The target is a UPF0033 domain-containing protein from Sulfolobaceae.

Target sequence: MEELNLLDLECPEPFMRVAAKLMKMKEGKLKVTFRDPKCDEMIMEAVKLMDCKVLEHSSNNGTFTLVLEKSNAPGNENKVQELGGC

Starting nanobody, numbered sequentially along the chain: EVQLVESGGGLVQPGGSLRLSCAASGVTSSIYIMGWFRQAPGKGREFVATHIRSSSSTRTNYADSVKGRFTISRDNAGNSVYLQMNSLRAEDTAVYYCLFLDVNYGRRPFLGLYWGQGTQVTVSS

Computed backbone of the complex, before any changes:
Amino acid sequence: MEELNLLDLECPEPFMRVAAKLMKMKEGKLKVTFRDPKCDEMIMEAVKLMDCKVLEHSSNNGTFTLVLEKSNAPGNENKVQELGGC
Amino acid sequence: EVQLVESGGGLVQPGGSLRLSCAASGVTSSIYIMGWFRQAPGKGREFVATHIRSSSSTRTNYADSVKGRFTISRDNAGNSVYLQMNSLRAEDTAVYYCLFLDVNYGRRPFLGLYWGQGTQVTVSS
């Protein structure tokens, strides 16, 4: 499982990193850790736009943990095709 | 409203070069991701490259299949993004789509996602 540790970055940089990573990924799981609540909202908007699966979305002591799954399955054909298979 | 216009596609021989352009109009944000995806006949859209602009950084990413052959760049004076494609191969044949993802803190939802209409690239001897 690939991991992005974005704890030292300020918004919008954590969002930019996640969005770019999801665009490039063909398939698999991605774990992301970050702190900024505004970035949490932006990241979740990006996840919806890419129709990725959310396996975990939690916060503890100011740290957000997000686990996402991107599928290379052809059965998710509508919006997934526009964003390269999410 | 953001509008994207791709240009620069065409027919080229293997080993040749093309330069794609994507002109964005209606952009009000200084924070965005621009990029290129491509779609070959009978296949889904495939990531090619991204150019990321934020207040603190500029980054580029490439699909492994195009690294070292394709270069994404940006017009410093405008809202245009370019894809320089060198050493073209038959498998690069596709419709190439420009993508624009912008961030605007003054609205909800924060993100706007926009696609161009595509430009055809054909690599054939």
């Amino acid at each position: 499982m690939e991991e992005l540790n974005l704890l030292d970055l300020e918004c919008p940089e954590p969002f930019m990193r996640v969005a770019a990573k999801l665009m490039k990924m063909k398939e698999g799981k991605l774990k992301v850790t970050f702190r900024d609540p505004k970035c949490d909202e932006m990241i979740m908007e990006a996840v919806k736009l890419m129709d990725c699966k959310v396996l975990e979305h939690s916060s503890n002591n100011g740290t957000f943990t997000l686990v996402l799954e991107k599928s290379n399955a052809p059965g998710n054909e509508n919006k997934v095709q526009e964003l390269g298979g999410c | 409203e953001v509008q994207l216009v791709e240009s620069g596609g065409g027919l080229v021989q293997p080993g040749g070069s093309l330069r794609l352009s994507c002109a964005a109009s209606g952009v009000t944000s200084s924070i965005y991701i621009m990029g290129w995806f491509r779609q070959a006949p009978g296949k889904g859209r495939e990531f090619v490259a991204t150019h990321i602009r934020s207040s603190s950084s500029t980054r580029t990413n490439y699909a492994d299949s195009v690294k070292g052959r394709f270069t994404i760049s940006r017009d410093n004076a405008g809202n245009s993004v370019y894809l320089q494609m060198n050493s073209l191969r038959a498998e690069d044949t596709a419709v190439y789509y420009c993508l624009f993802l912008d961030v605007n803190y003054g609205r909800r939802p924060f993100l706007g996602l926009y696609w161009g209409q595509g430009t055809q690239v054909t690599v054939s001897s």

All structures and outcomes below are computational predictions, untested by experiment.

## Positions 31, 52 and 111

What happens when the nanobody takes I31N, I52T and L111G?

Predicted affinity decreases sharply, and no reliable pose emerges. Originally, I31 lies against target P12 and M16, I52 against M16 and A20, and L111 against F15, E45, A46 and L49. Two polar side chains and a glycine probably leave this largely hydrophobic surface poorly covered.

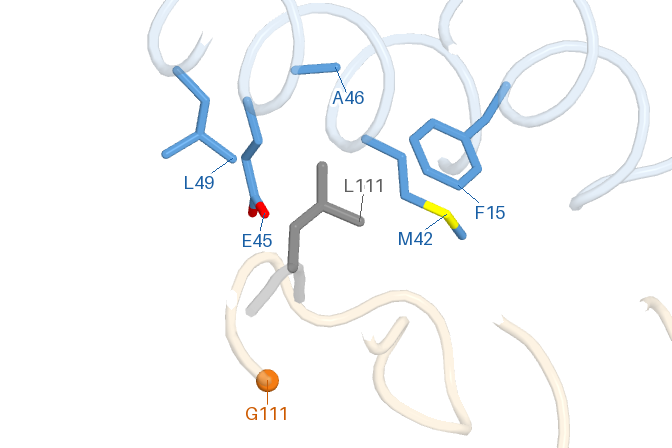
L111G overlaid on the earlier pose near F15, A46 and L49, with the old side chain gray, the new residue orange and the target blue. The close-ups each come from a single predicted structure, whose polar contacts are dashed; only those that persist from model to model count as bonds in the text.

## Positions 52, 59 and 101

How does a variant with I52L, R59G and L101K fare?

It ranks far lower, with no dependable placement on the target. Glycine cannot keep R59's salt bridge to target E13, and lysine brings a charge to where L101 meets target F15 and M23. Either could be costly, as could reshaping residue 52.

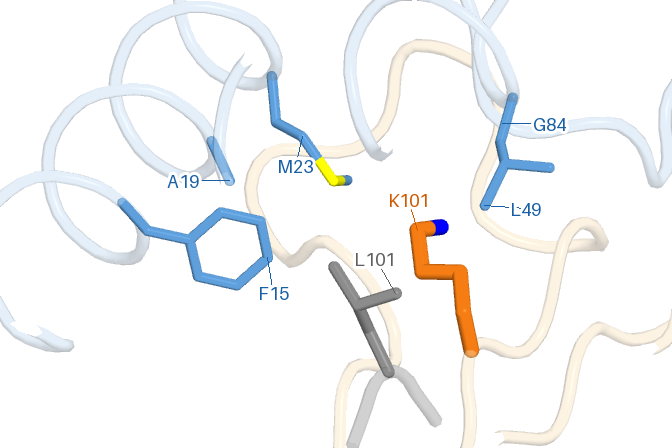
L101K beside target F15, A19 and M23.

## Positions 56, 101 and 110

What do S56R, L101Y and F110P do together?

They are predicted to be strongly deleterious, and the pose is unresolved. Tyrosine may be too large for L101's place beside target F15 and M23. Proline removes the aromatic ring that rests on target K38, E41, M42 and E45, and restricts the CDR3 backbone. S56 only grazes target E13.

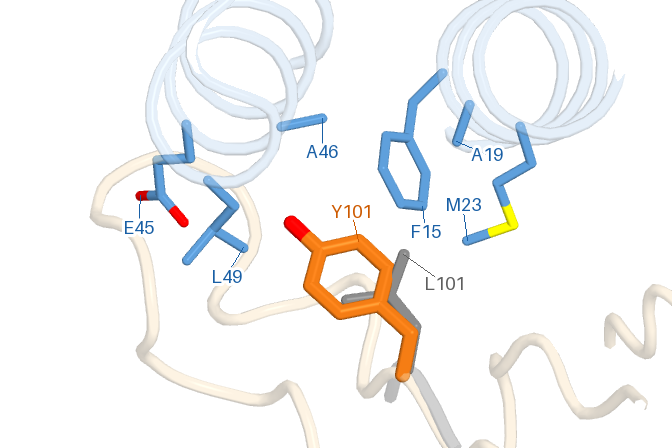
L101Y overlaid on the earlier pose near target F15, A19 and M23.

## Positions 52, 59 and 110

What is the effect of I52H, R59E and F110H?

The variant underperforms badly in silico and has no trustworthy pose. R59E puts a negative charge where arginine pairs with target E13, which suggests repulsion. The histidines also make the nanobody more polar opposite target M16 and M42.

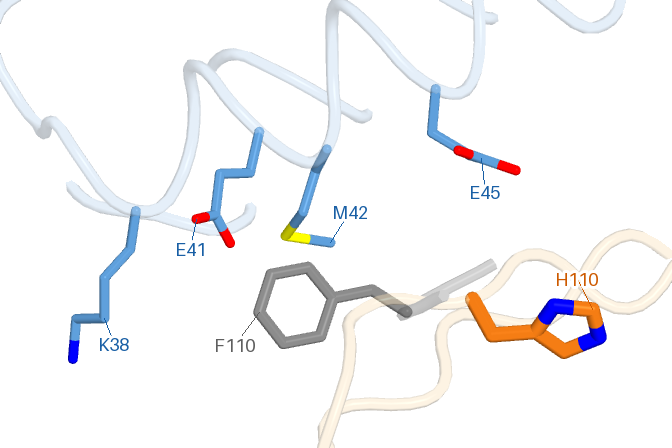
F110H beside target K38, E41, M42 and E45.

## Positions 52, 57 and 105

What comes of I52Y, S57H and Y105W?

The result is far inferior by the score, with no clear binding mode. Each side chain grows at an existing contact: I52 on target M16 and A20, S57 hydrogen-bonded to E13, and Y105 on K38 and M42. Crowding is a plausible cause.

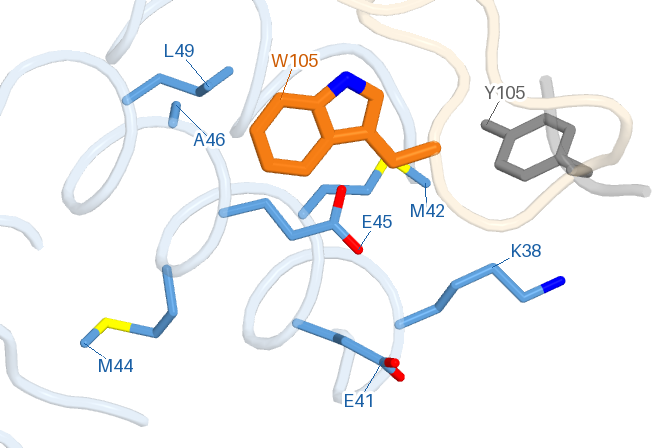
Y105W overlaid on the earlier pose near target K38, E41 and M42.

## Positions 56, 105 and 111

How do S56T, Y105L and L111V compare with the start?

They are predicted to be about neutral and are not kept. The pose shifts: nanobody residue 105 leaves target K38 and M42, while V111 lies on L49 and L83 and forms a backbone hydrogen bond with Q81. Nanobody P109 gains a similar bond to target L83, but S54 loses its bond to E13 and R108 its salt bridge to E41. Gains and losses seem to cancel.

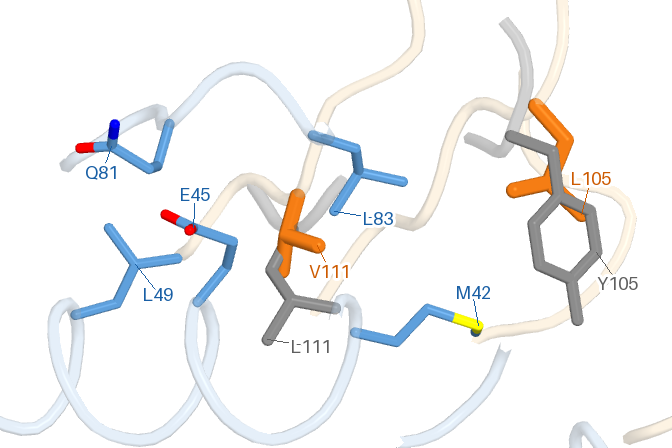
L111V and Y105L near target L49, Q81 and L83, with the old binder superimposed on the variant's pose.

## Positions 50, 56 and 110

What follows from T50A, S56R and F110G?

The variant ranks far lower and cannot be placed reliably. T50 and S56 hardly reach the target, whereas glycine strips away F110's broad contact with the helix bearing target E41, M42 and E45. That loss is a suspect, though so is the long, charged R56.

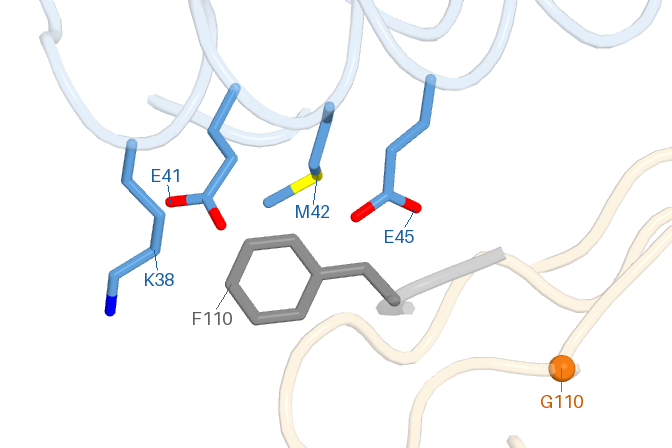
F110G overlaid on the earlier pose near target E41, M42 and E45.

## Positions 33, 99 and 105

How does the design respond to I33W, L99W and Y105V?

Predicted affinity decreases steeply, and the pose is uncertain. I33 and L99 both rest on target M23, with I33 also on M16, so two tryptophans may overfill that space. Valine also shortens residue 105 opposite target K38 and M42.

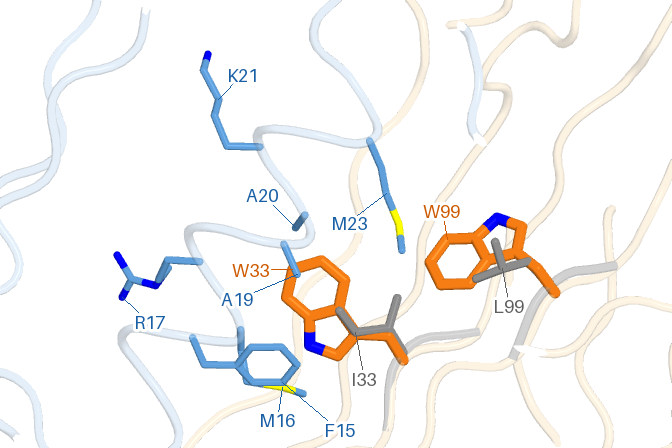
I33W and L99W overlaid on the earlier pose near target M16, A19 and M23.

## Positions 33, 53 and 56

What about I33W with R53I and S56Y?

This combination is far inferior by the score, without a credible pose. R53 and S56 only skim target M16 and E13, respectively. Both variants containing W33 lose their pose, hinting that the space against target M16 and M23 is too tight for it.

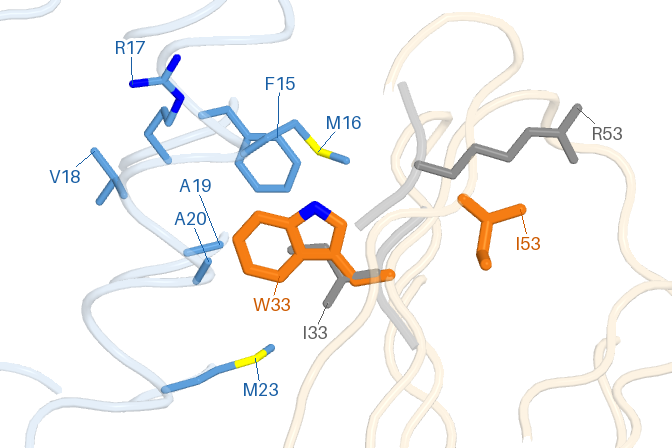
I33W and R53I overlaid on the earlier pose near target M16, A20 and M23.

## Positions 56, 102 and 110

Where do S56V, D102Y and F110Y leave the design?

The variant outperforms the start in silico and becomes the best design so far. V56 now lies against target E13, while residue 102 still has no lasting contact. The pose shifts, and residue 110 moves from the target's helix to V80 on a strand. Nanobody P109 gains a backbone hydrogen bond with target L83, and R45 meets N76.

R59's salt bridge to target E13 is lost, as are Y105's contact with K38 and R108's with E41. The new CDR3 arrangement may outweigh these losses, but no single mutation can be credited.

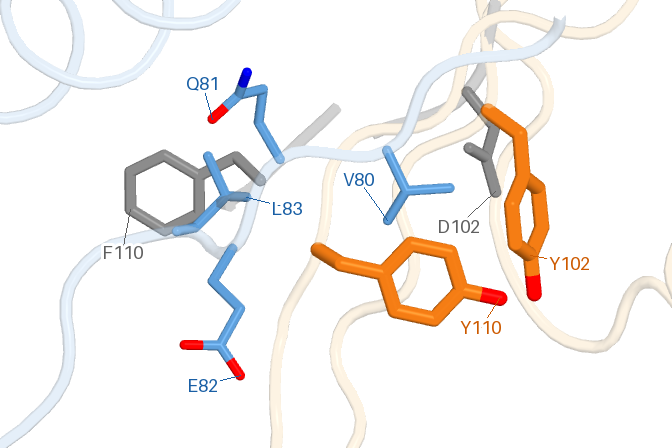
F110Y and D102Y near target V80, Q81 and L83, with the old binder superimposed on the variant's pose.

## Positions 110, 112 and 113

What happens on adding Y110I, G112S and L113I?

They are predicted to be highly deleterious, leaving no reliable pose. Y110 lies on target V80, G112 just reaches L49, K79 and V80, and L113 touches L49 while pairing its backbone with K79. Two beta-branched residues and the loss of a flexible glycine may distort this stretch of CDR3.

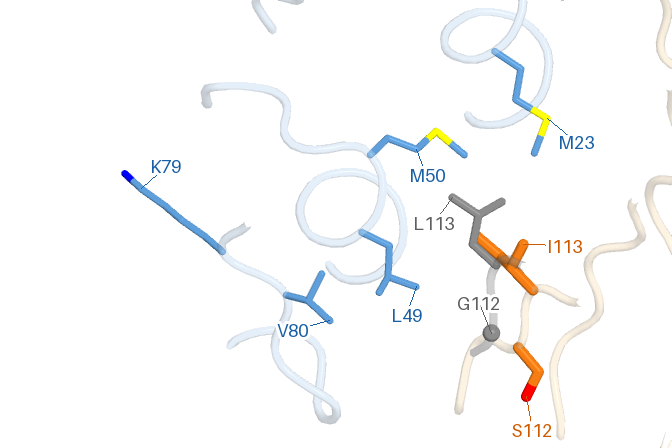
L113I and G112S beside target L49, K79 and V80.

## Positions 32, 99 and 111

How do Y32E, L99F and L111I perform?

They rank far below the best design so far. Y32 covers target P12, F15 and M16, but glutamate keeps only M16. F99 stays on target M23, although nanobody I33 and F47 lose it. I111 gives up target E45 and A46, and S57 loses its bond to E13. Thinner hydrophobic coverage is a likely explanation.

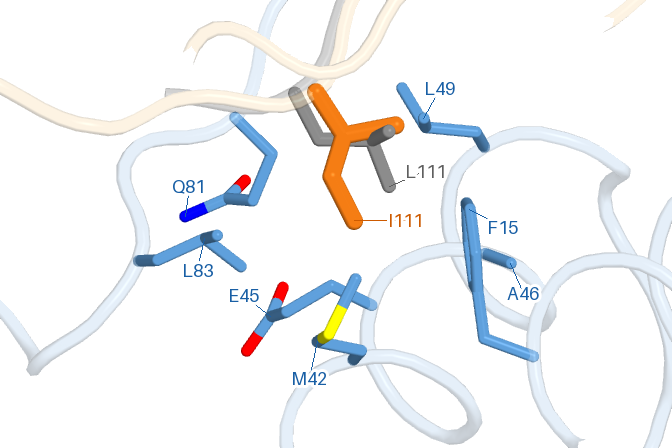
L111I beside target F15, L49, Q81 and L83.

## Positions 30, 31 and 53

What is the result of S30G, I31F and R53S?

Predicted affinity increases, and this variant is now the best design so far. I31 has no lasting contact in the shifted pose, whereas F31 reaches target P12, F15 and M16, and nanobody I33 gains F15. Residues 30 and 53 remain peripheral.

I52 loses target A20, V56 loses E13 and L101 loses M23. The new ring on a hydrophobic patch plausibly more than compensates, though it is not tested alone.

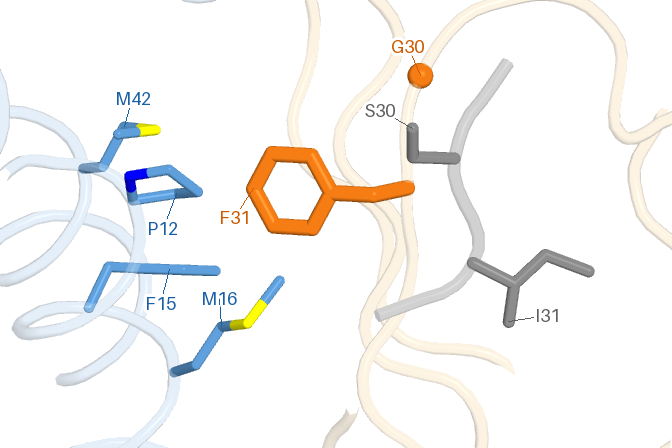
I31F and S30G near target P12, F15 and M16.

## Positions 31, 108 and 113

What do F31M, R108Y and L113D bring?

The variant underperforms heavily in silico, and its pose is unresolved. Aspartate puts a charge where L113 meets hydrophobic target L49, which is probably costly. Residue 31 also loses its ring, while R108 only brushes target E82 to begin with.

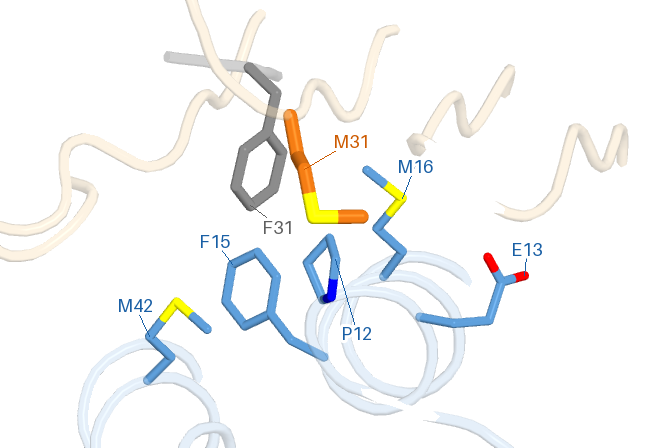
F31M overlaid on the earlier pose near target P12, F15 and M16.

## Positions 52, 59 and 99

How does the nanobody fare with I52A, R59Y and L99I?

It ranks lower. Alanine scarcely reaches target M16, on which I52 rests. Y59 keeps the contact with target R17 without the like-charge pairing, and I99 stays on M23. Nanobody L101 regains target M23, but I33 loses F15, N61 loses K24 and V103 loses M42. Reduced packing seems to outweigh any electrostatic relief.

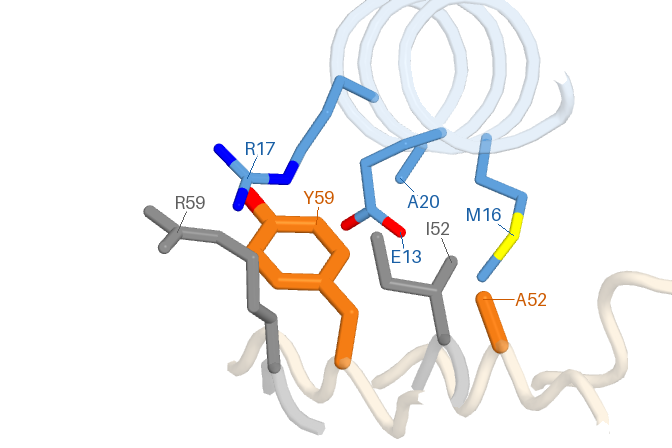
R59Y and I52A beside target E13, M16 and R17.

## Positions 35, 101 and 111

What is the outcome of G35L, L101V and L111P?

The variant is far inferior by the score, with no dependable pose. Proline lacks an amide hydrogen and may disrupt L111's backbone bond with target Q81, along with its broad packing. Valine shortens residue 101 at target F15, and leucine may crowd G35's place near M23.

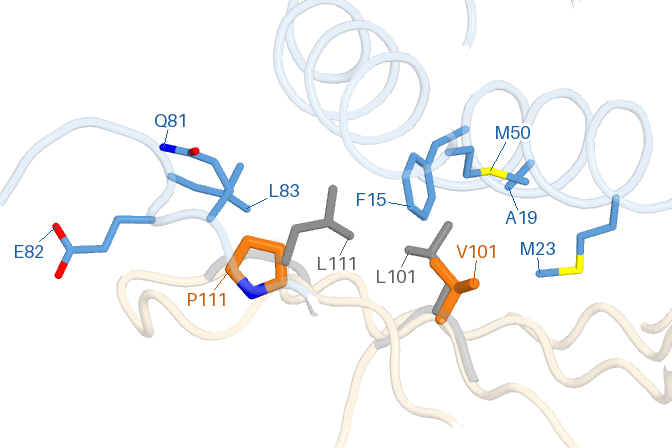
L111P and L101V overlaid on the earlier pose near target F15, Q81 and L83.

## Positions 109, 110 and 113

What changes with P109I, Y110K and L113I?

Predicted affinity decreases greatly. I109 keeps the backbone bond with target L83 and adds packing, K110 trades V80 for a salt bridge with E82, and I113 retains leucine's contacts. Elsewhere, I52 and L101 regain target A20 and M23, while I33 loses F15 and N61 loses K24. These contacts do not explain so large a drop.

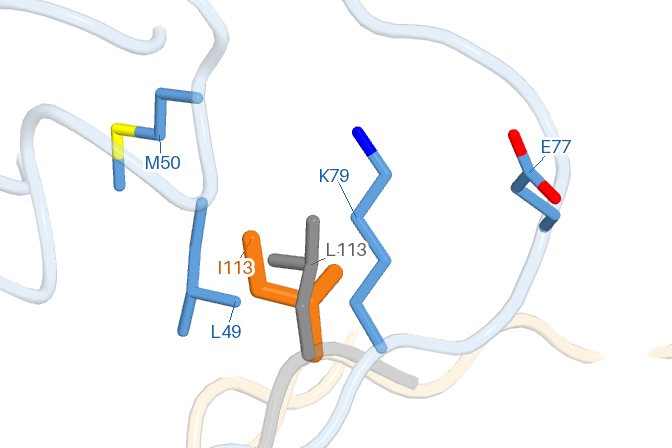
L113I beside target L49, M50 and K79.

## Positions 31, 35 and 101

How do F31I, G35L and L101I work out?

They are predicted to be strongly deleterious, and no clear pose forms. Residue 31 gives up its ring on target P12, F15 and M16, and residue 101 changes shape against F15. Leucine again replaces G35 near target M23, where there may be no room.

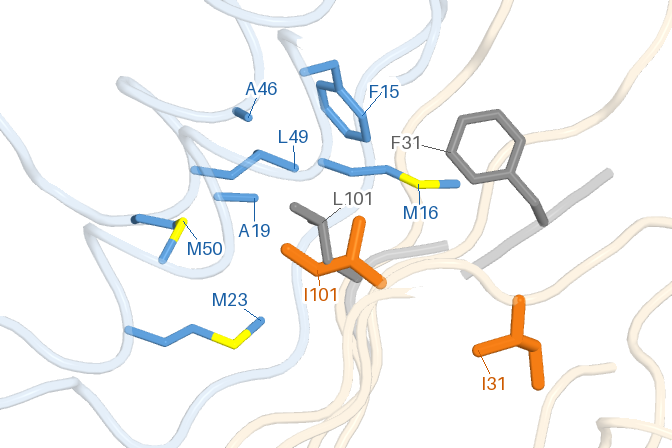
L101I and F31I overlaid on the earlier pose near target F15, M16 and M23.

## Positions 31, 52 and 103

What is the effect of F31M, I52V and V103F?

The variant ranks lower. M31 keeps phenylalanine's contacts and adds target M42, V52 stays on M16, and F103 swaps F15 for L83 while keeping M42. Nanobody T50 and L101 gain target M23, but I33 loses F15 and L111 loses L83. Poorer coverage of target F15 may be responsible.

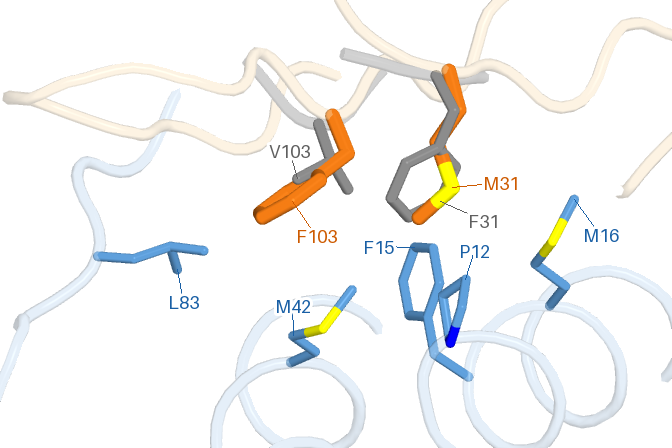
F31M and V103F beside target F15, M42 and L83.

## The resulting design

The overall best design carries S30G, I31F, R53S, S56V, D102Y and F110Y. It ranks far higher than the start, and its predicted interface is moderately confident.

Final sequence: EVQLVESGGGLVQPGGSLRLSCAASGVTSGFYIMGWFRQAPGKGREFVATHISSSVSTRTNYADSVKGRFTISRDNAGNSVYLQMNSLRAEDTAVYYCLFLYVNYGRRPYLGLYWGQGTQVTVSS

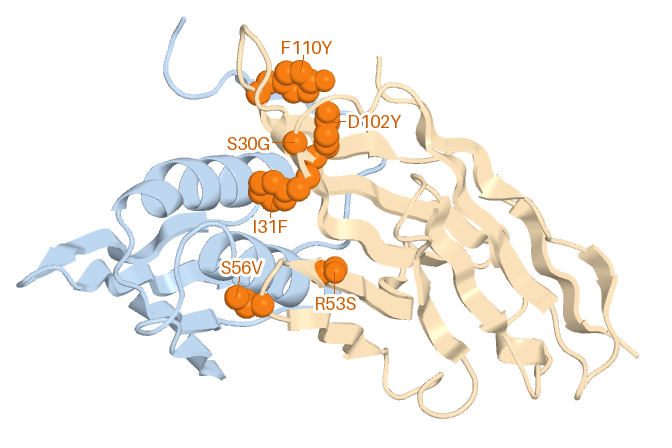
The final complex, with the target pale blue, the nanobody pale orange and side chains that differ from the start as orange spheres.

The predictions favor closely fitted hydrophobic side chains over target F15, M16 and M23: an aromatic ring at nanobody position 31, and medium aliphatic residues at I33, I52, L99, L101 and V103. Small polar S54 and S57 supply hydrogen bonds to target E13. In CDR3, the preferred arrangement has Y110 on target V80, L111 and L113 on L49, and backbone bonds from residues 109, 111 and 113 to target L83, Q81 and K79.

Because mutations always come in threes, individual effects remain inferences. Still, the predictions disfavor charges on the hydrophobic contacts at nanobody positions 32, 101 and 113, added bulk at 33, 35 and 99, and glycine or proline at 110 and 111.